# Minibinder changes at the surface of a cupin domain

A loop tryptophan stands out in the binding site of this cupin type-2 domain-containing protein from unclassified Desulfobacteraceae. With a phenylalanine and several strand residues, it forms a hydrophobic patch bordered by charged side chains and histidines.

Target sequence: MEKISISENFRTFDKYWQSKVVSRLNNQSVKLVKLRGEFDWHHHQSEDELYLVLKGKLTLRFRNKTIELNEGEFSVISKGTEHQIIASDEVQLMGIEPQSTLNSTAEESKPDPAASTAAKGGK

Starting minibinder, 69 residues: QSFTPNYVAYQQFKMFERLLKKHGGDYKKAFEELKKKGKEAGAEDVFEKAIRYMKRKYPKEIEKVLRQQ

The predicted pose of the binder on its target:
């Protein structure tokens, strides 16, 4: 068992919107990600997701309400719930979700984007 | 898996399609708005991956836009 330093791990990558798996818990992945800008409406058909804000302010828009998460706050987004993510400035986020044994409808577990949507037509 | 490069690029491509509708089918306006959003988000490399999805579905239209860059 190893201690995981959040701040140390965030110093190991600079890219936005690209998560790093830092630990696993049962069948769940614990991920760190930096966000800035917008991520448009989407949902995950098969998985609930936890978003914990570690730095900054994250806005989650749902079809019927909007939630703002500040540092130390989290939300669990139920499977099938459409949401939009907005980060006006840099947000550092911990995500917790199942490992890629169950897929979402958004094709997040698909291989190279050039191949994923063309499976029947683009061999 | 949320926030993989492939997943994010695919969602950016879906955003392009929504922007295309917003702009009445104007490919250049939709492309430039998505590009600007990607630059502001520090996600230019994800935007480049999303271009592959756009080219696959709208090859003539996107090639025309790219020539105008």
């Amino acid at each position: 068992m190893e201690k995981i330093s959040i701040s140390e791990n965030f110093r190991t990558f600079d890219k936005y919107w690209q998560s790093k798996v830092v630990s696993r818990l049962n069948n769940q992945s614990v991920k760190l990600v930096k966000l800035r800008g917008e991520f448009d409406w989407h949902h995950h058909q098969s998985e609930d997701e936890l978003y914990l804000v570690l730095k900054g302010k994250l806005t989650l828009r749902f079809r019927n309400k909007t939630i703002e998460l500040n540092e130390g706050e989290f939300s669990v987004i139920s499977k099938g719930t459409e949401h939009q993510i907005i980060a006006s400035d840099e947000v550092q986020l911990m995500g917790i979700e199942p490992q890629s044994t169950l897929n979402s409808t958004a094709e997040e577990s698909k291989p190279d984007p050039a191949a994923s949507t063309a499976a029947k037509g683009g061999k | 898996q949320s926030f993989t490069p492939n997943y994010v690029a695919y969602q950016q491509f879906k955003m392009f399609e929504r922007l295309l509708k917003k702009h009445g089918g104007d490919y250049k306006k939709a492309f430039e708005e998505l590009k600007k959003k990607g630059k502001e988000a520090g996600a230019e490399d994800v935007f480049e991956k999303a271009i592959r999805y756009m080219k696959r579905k709208y090859p003539k239209e996107i090639e025309k836009v790219l020539r105008q860059q």

All structures and binding outcomes here are computed predictions, with nothing measured in an experiment.

In the starting design, binder F3 lies against that tryptophan, W17, and against target V33, L35, F39, Y51 and I85. On the binder's helix 1, Y7, V8 and Q11 cover target F39, while M15 and R18 meet target D40. Helices 2 and 3 add salt bridges, from K37 to target E38 and from D45 to target K15. Each variant is made from, and compared with, the best design so far, called the parent sequence.

## The binder's loops and the edges of the site

Of the parent sequence and the Q1I variant, the better predicted binder is the parent. Binder Q1 only grazes target K31, E97, P98 and S100. Isoleucine may suit these mostly polar surroundings poorly, but the variant cannot be placed reliably on the target, so the cause is uncertain.

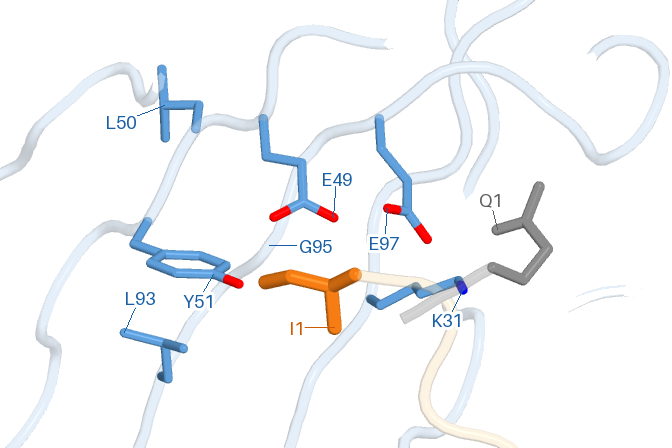
Q1I laid onto the parent's pose, with the old side chain in gray, the new one in orange, and target residues including K31, E49 and E97 in blue. Dashes in these pictures mark polar contacts in a single prediction; the text counts only contacts that most of the models share.

The G42N variant is predicted to underperform the parent sequence. Binder G42 sits in the loop between helices 2 and 3, just brushing target Y16 and R36. The turn may need glycine's flexibility or small size, although the variant yields no dependable pose to confirm this.

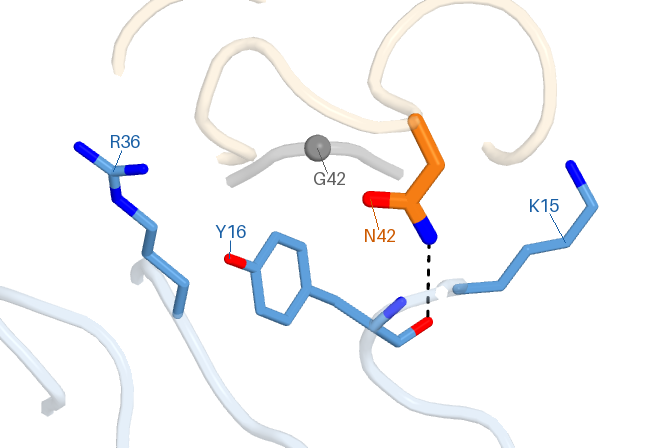
G42N beside target K15, Y16 and R36.

Here K39Y keeps predicted binding about steady, and the parent sequence stays. Binder K39, on helix 2, hardly reaches target R36, and the tyrosine finds no lasting partner. The binder shifts, gaining a backbone hydrogen bond from G42 to target Y16 while losing F3's bonds to target S19 and Y7's contact with target H44. These effects may offset each other.

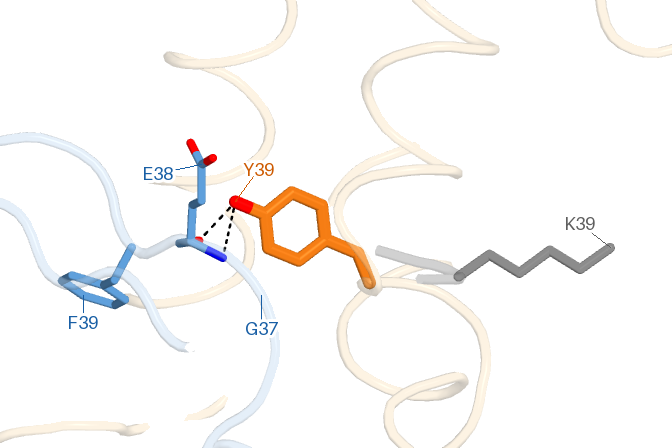
K39Y with target G37, E38 and F39.

Evaluating Y10F with R56K suggests essentially unchanged binding, and neither is kept. Binder position 10, on helix 1, makes no stable target contact with either ring. On helix 3, R56 skims target P113, whereas lysine holds on to nothing. The pose moves, but these conservative changes seem to have little to disturb.

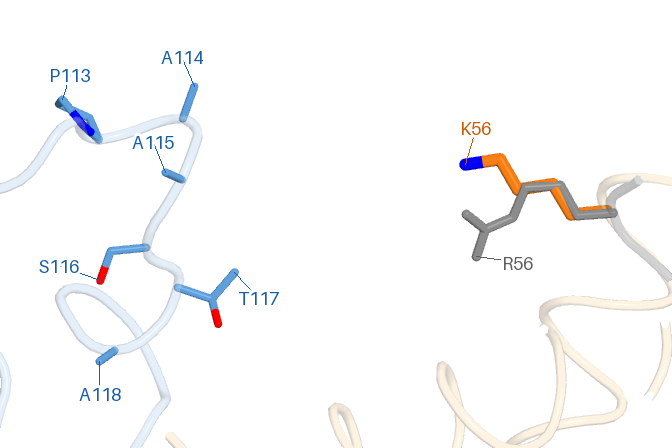
R56K near the target stretch from P113 to A118.

Between the parent sequence and Y10Q, neither is clearly the better predicted binder, so the parent stands. The pose shifts, and glutamine is as detached from the target as tyrosine was. An aromatic ring appears dispensable at this position.

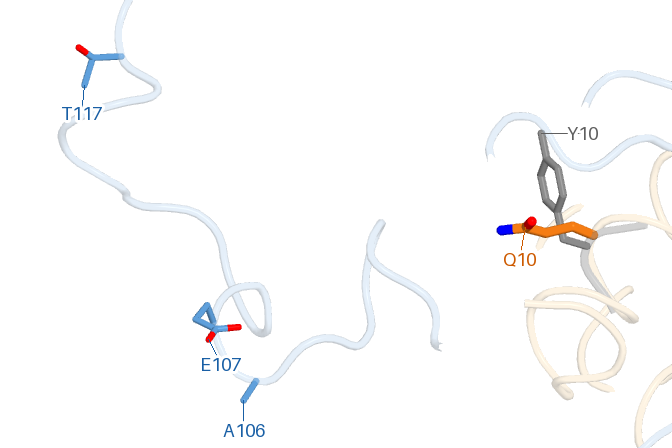
Y10Q with target A106, E107 and T117.

## The hydrophobic patch and the target loop around F39

Assessed together, F3L and K37R are expected to underperform the parent sequence. In the parent, binder F3 fills the hydrophobic patch and its backbone bonds to target S19, while K37 pairs with target E38. The variant has no trustworthy pose. Losing the ring is a plausible cause, since arginine preserves the charge at 37, but the two effects cannot be separated.

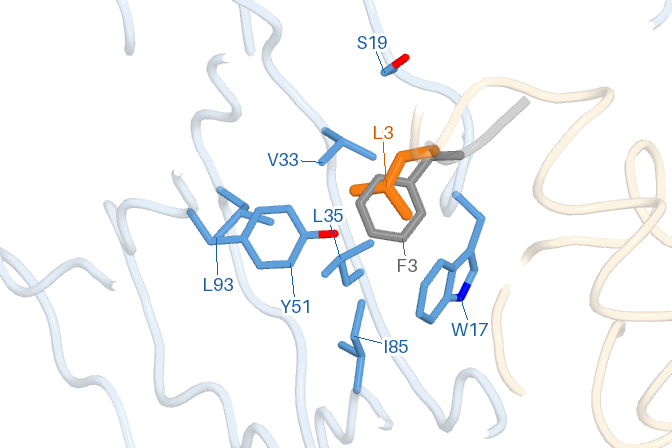
F3L among target W17, V33, L35, Y51 and I85.

Here Q11N raises predicted binding, and the variant becomes the parent sequence. Binder Q11 simply rests against target F39. Asparagine, one methylene shorter, keeps that contact, also meets target D40 and hydrogen-bonds to its backbone. The shorter side chain probably holds its amide at a better distance from the target's main chain.

Elsewhere, binder Q12 bonds to the backbone of target E38, Y10 reaches target P111, and A41 meets target R36. Binder F3 loses touch with target Y51, as does V46 with target Q18.

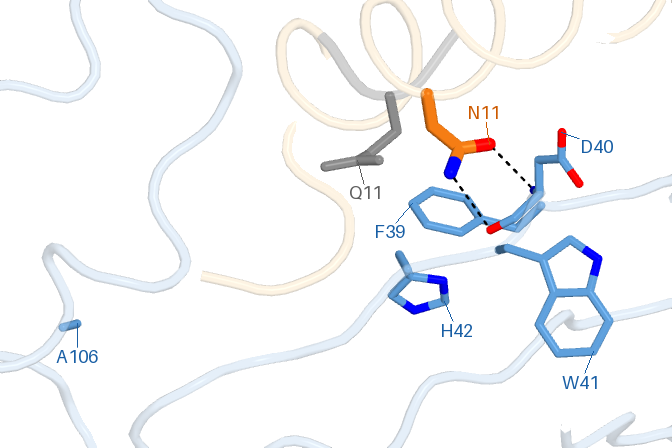
Q11N against target F39, D40, W41 and H42.

Modelling A41L with Y53F suggests far poorer binding, and both are dropped. Binder A41, on helix 2, lies against target R36, but the larger leucine meets W17 and G37 instead, and binder Y10 leaves target P111. Position 53 has no persistent target contact in either form. Crowding at 41 could be responsible, though an effect of Y53F on the binder's fold cannot be excluded.

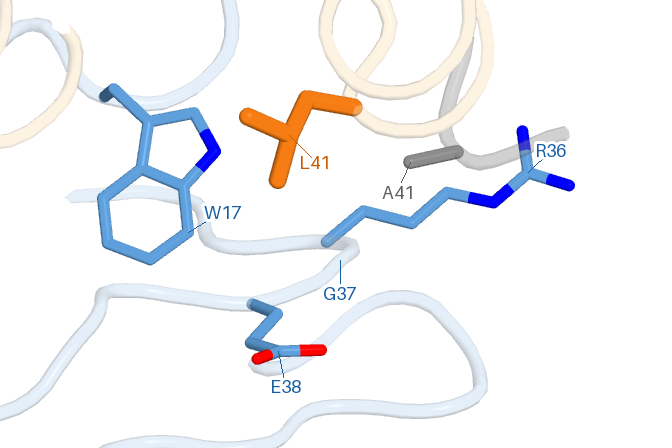
A41L with target W17, R36, G37 and E38.

Of the parent sequence and K14L, neither has a clear predicted advantage, so lysine stays. On helix 1, K14 only brushes target D40, while leucine settles against target P113, and binder F3 regains target Y51. The contacts do not explain why this added packing brings no benefit.

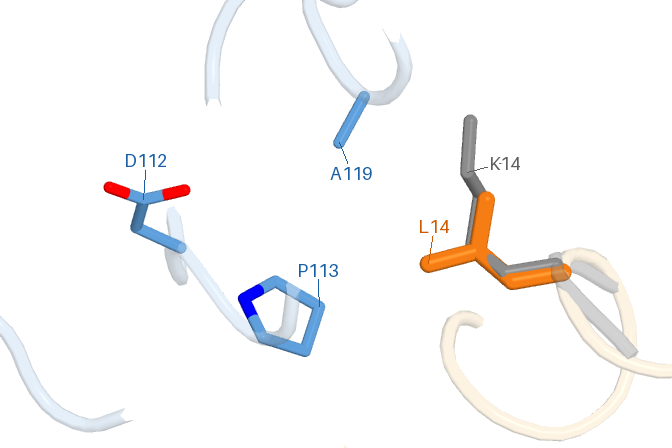
K14L near target D112, P113 and A119.

With Y7F and Y10K, the binder is predicted to perform like the parent sequence, which is retained. The ring at 7 stays on target F39 and H44 and trades P111 for H42, while K10 gives up the tyrosine's contact with P111. In the shifted pose, binder S2 and F3 gain contacts as Q12 and A41 lose theirs, perhaps an even exchange.

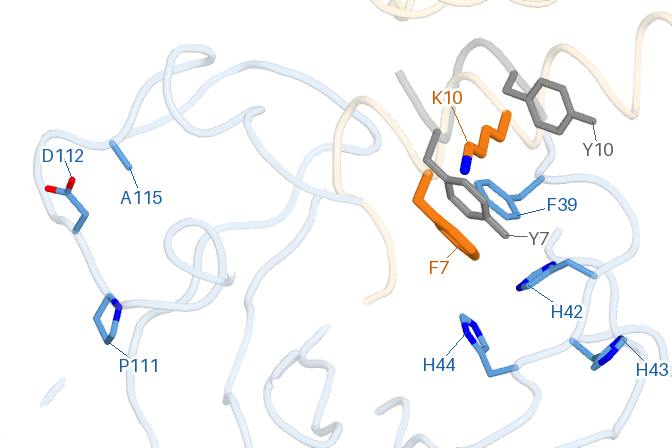
Y7F and Y10K with target F39, H42, H44 and P111.

Here N11Q with Y53R lowers predicted binding. The restored glutamine still touches target F39 but loses D40 and its backbone hydrogen bond. The pose shifts, drawing binder Q12 and M15 off target E38, and position 53 remains unengaged. The earlier comparison of glutamine with asparagine makes N11Q a likely cause, though Y53R may contribute.

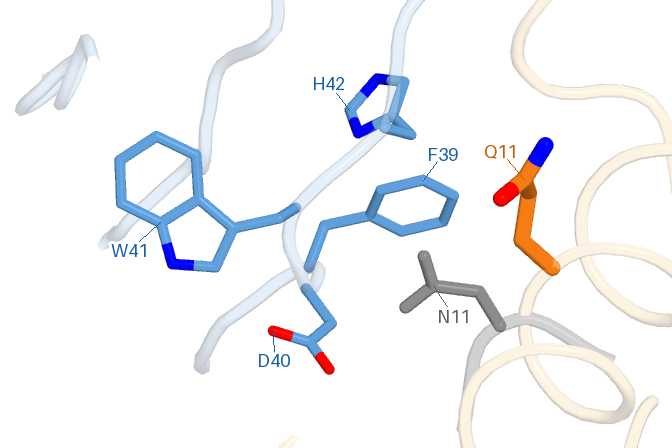
N11Q beside target F39, D40, W41 and H42.

Evaluating N11M suggests much poorer binding than the parent sequence offers. Methionine lies against target F39, H42 and P111, but has no amide to bond to the D40 backbone. As the binder moves, S2 gains hydrogen bonds, F3 exchanges target F39 for Y51, and Q12 and M15 leave target E38. Hydrophobic contact apparently cannot replace the polar anchor at 11.

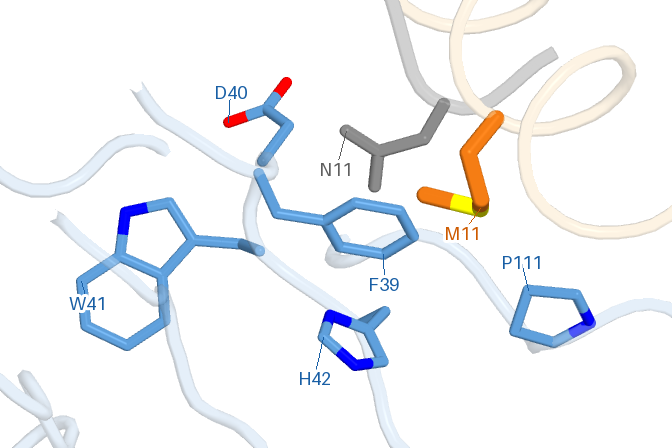
N11M with target F39, D40, H42 and P111.

Of the parent sequence and F3Q, the parent is the better predicted binder. Phenylalanine contacts target W17, V33, L35, F39 and I85, whereas glutamine makes only a hydrogen bond from its backbone to target Q18. The pose shifts, separating binder S2 from target E97 and Y7 from target H44. A flexible, polar side chain is probably a poor match for this nonpolar patch.

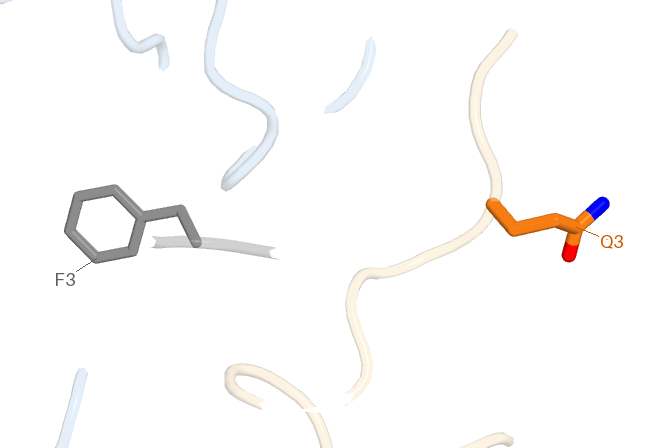
F3Q with the old binder laid onto the new pose, and no target residue near enough to be drawn.

Assessed as a pair, N11M and G38L are predicted to underperform the parent sequence by a wide margin. The variant lacks the amide that bonds to target D40 and adds bulk on helix 2, where G38 has no regular target contact. No reliable pose emerges. N11M alone is already very costly, so the effect of G38L remains unknown.

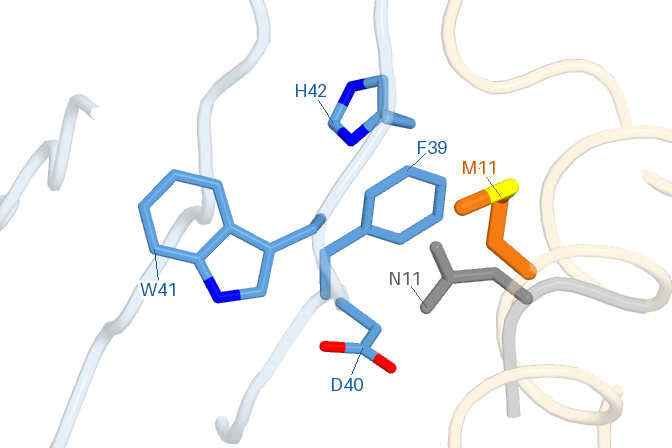
N11M next to target F39, D40, W41 and H42.

On its own, Y7F keeps predicted binding roughly level and is not carried forward. The ring again holds target F39 and H44 while swapping P111 for H42. The pose shifts, with binder F3 gaining target Y51, Q12 losing target E38 and A41 losing target R36. The tyrosine hydroxyl seems to add little.

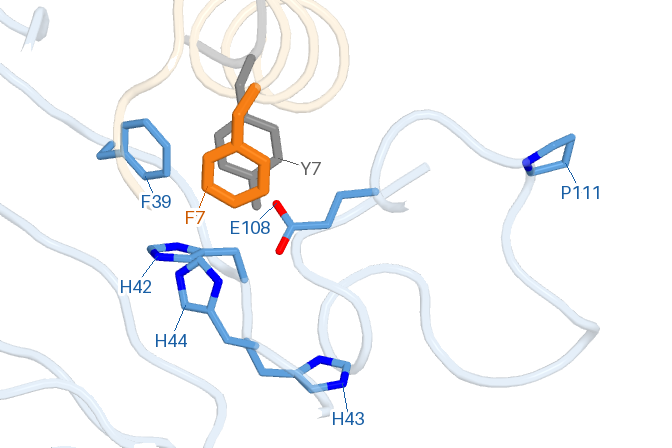
Y7F among target F39, H42, H44 and P111.

## Around target W17 and D40

Modelling E40Q with A43V suggests far better binding, and both changes enter the parent sequence. Binder A43, at the start of helix 3, has no steady partner, but valine reaches target W17. On helix 2, E40 only grazes target R36, whereas Q40 bonds to it through its own backbone. The pose shifts, and binder F3, Q12 and A41 lose target L35, E38 and R36, respectively.

Valine's branched, nonpolar side chain plausibly suits the tryptophan ring, and removing a charge at 40 may help helix 2 settle. Neither change is tested alone, so the credit belongs to the pair.

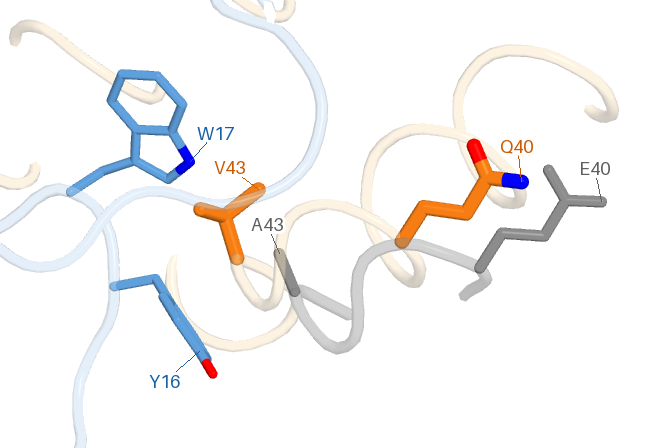
E40Q and A43V with target Y16 and W17.

Of the new parent sequence and N11K, the parent is by far the better predicted binder. Lysine keeps target F39 but bonds to the backbone of W41 instead of D40. Binder M15 and R18 also stop packing against target D40, and M15 leaves E38. The longer side chain seems to unseat this part of helix 1, despite finding a hydrogen bond of its own.

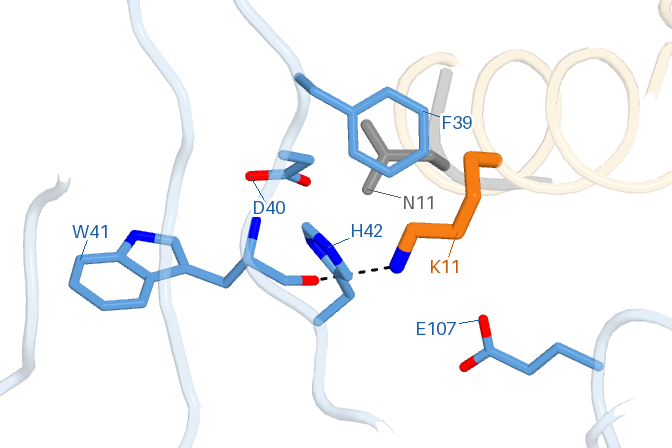
N11K beside target F39, D40, W41 and H42.

The F3H variant is expected to underperform the parent sequence. Histidine preserves the backbone pairing with target S19, bonds to the W17 backbone and lies along W17, Q18 and S19. It gives up V33, F39 and I85, however, which suggests that a polar ring favors the loop over the hydrophobic patch.

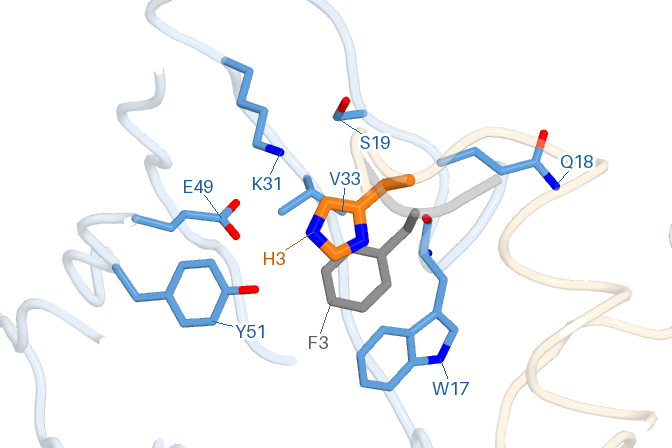
F3H with target W17, Q18, S19 and V33.

## The whole interface

The best design overall carries Q11N, E40Q and A43V. It is predicted to bind far better than the starting design, with a confidently modelled interface.

Final sequence: QSFTPNYVAYNQFKMFERLLKKHGGDYKKAFEELKKKGKQAGVEDVFEKAIRYMKRKYPKEIEKVLRQQ

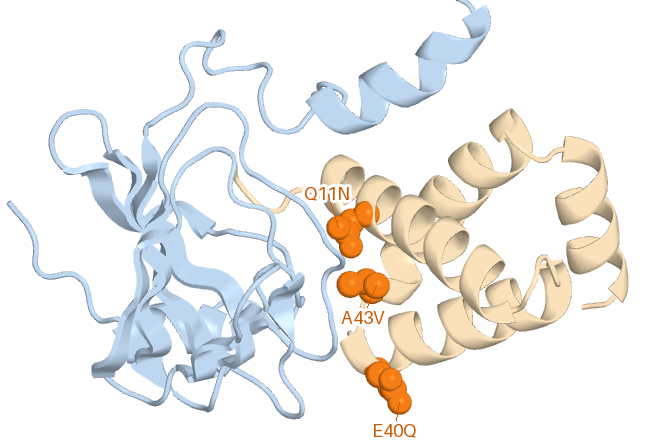
The final complex, with the target in pale blue, the binder in pale orange, and the side chains changed by Q11N, E40Q and A43V as orange spheres.

The predictions favor a binder that covers target W17 and F39 with nonpolar surface. That means phenylalanine at 3, which also reaches target V33 and I85, valine at 8, and either tyrosine or phenylalanine at 7. Valine at 43 extends the cover of W17 and is favored together with glutamine at 40. At 11, the preference is for asparagine, whose short amide bonds to the backbone of target D40.

Around this core, the best design retains hydrogen bonds from binder S2 to target K31 and E97, and salt bridges from binder R18, K37 and D45 to target D40, E38 and K15, respectively. No variant tests these residues, or V8, individually.

The predictions argue against polar side chains at 3, longer ones at 11, isoleucine at 1 and asparagine at 42. Leucine at 3 or 41 is suspect, though each appears only alongside another change. The changes tried at 10, 14, 39 and 56 make little difference to predicted binding.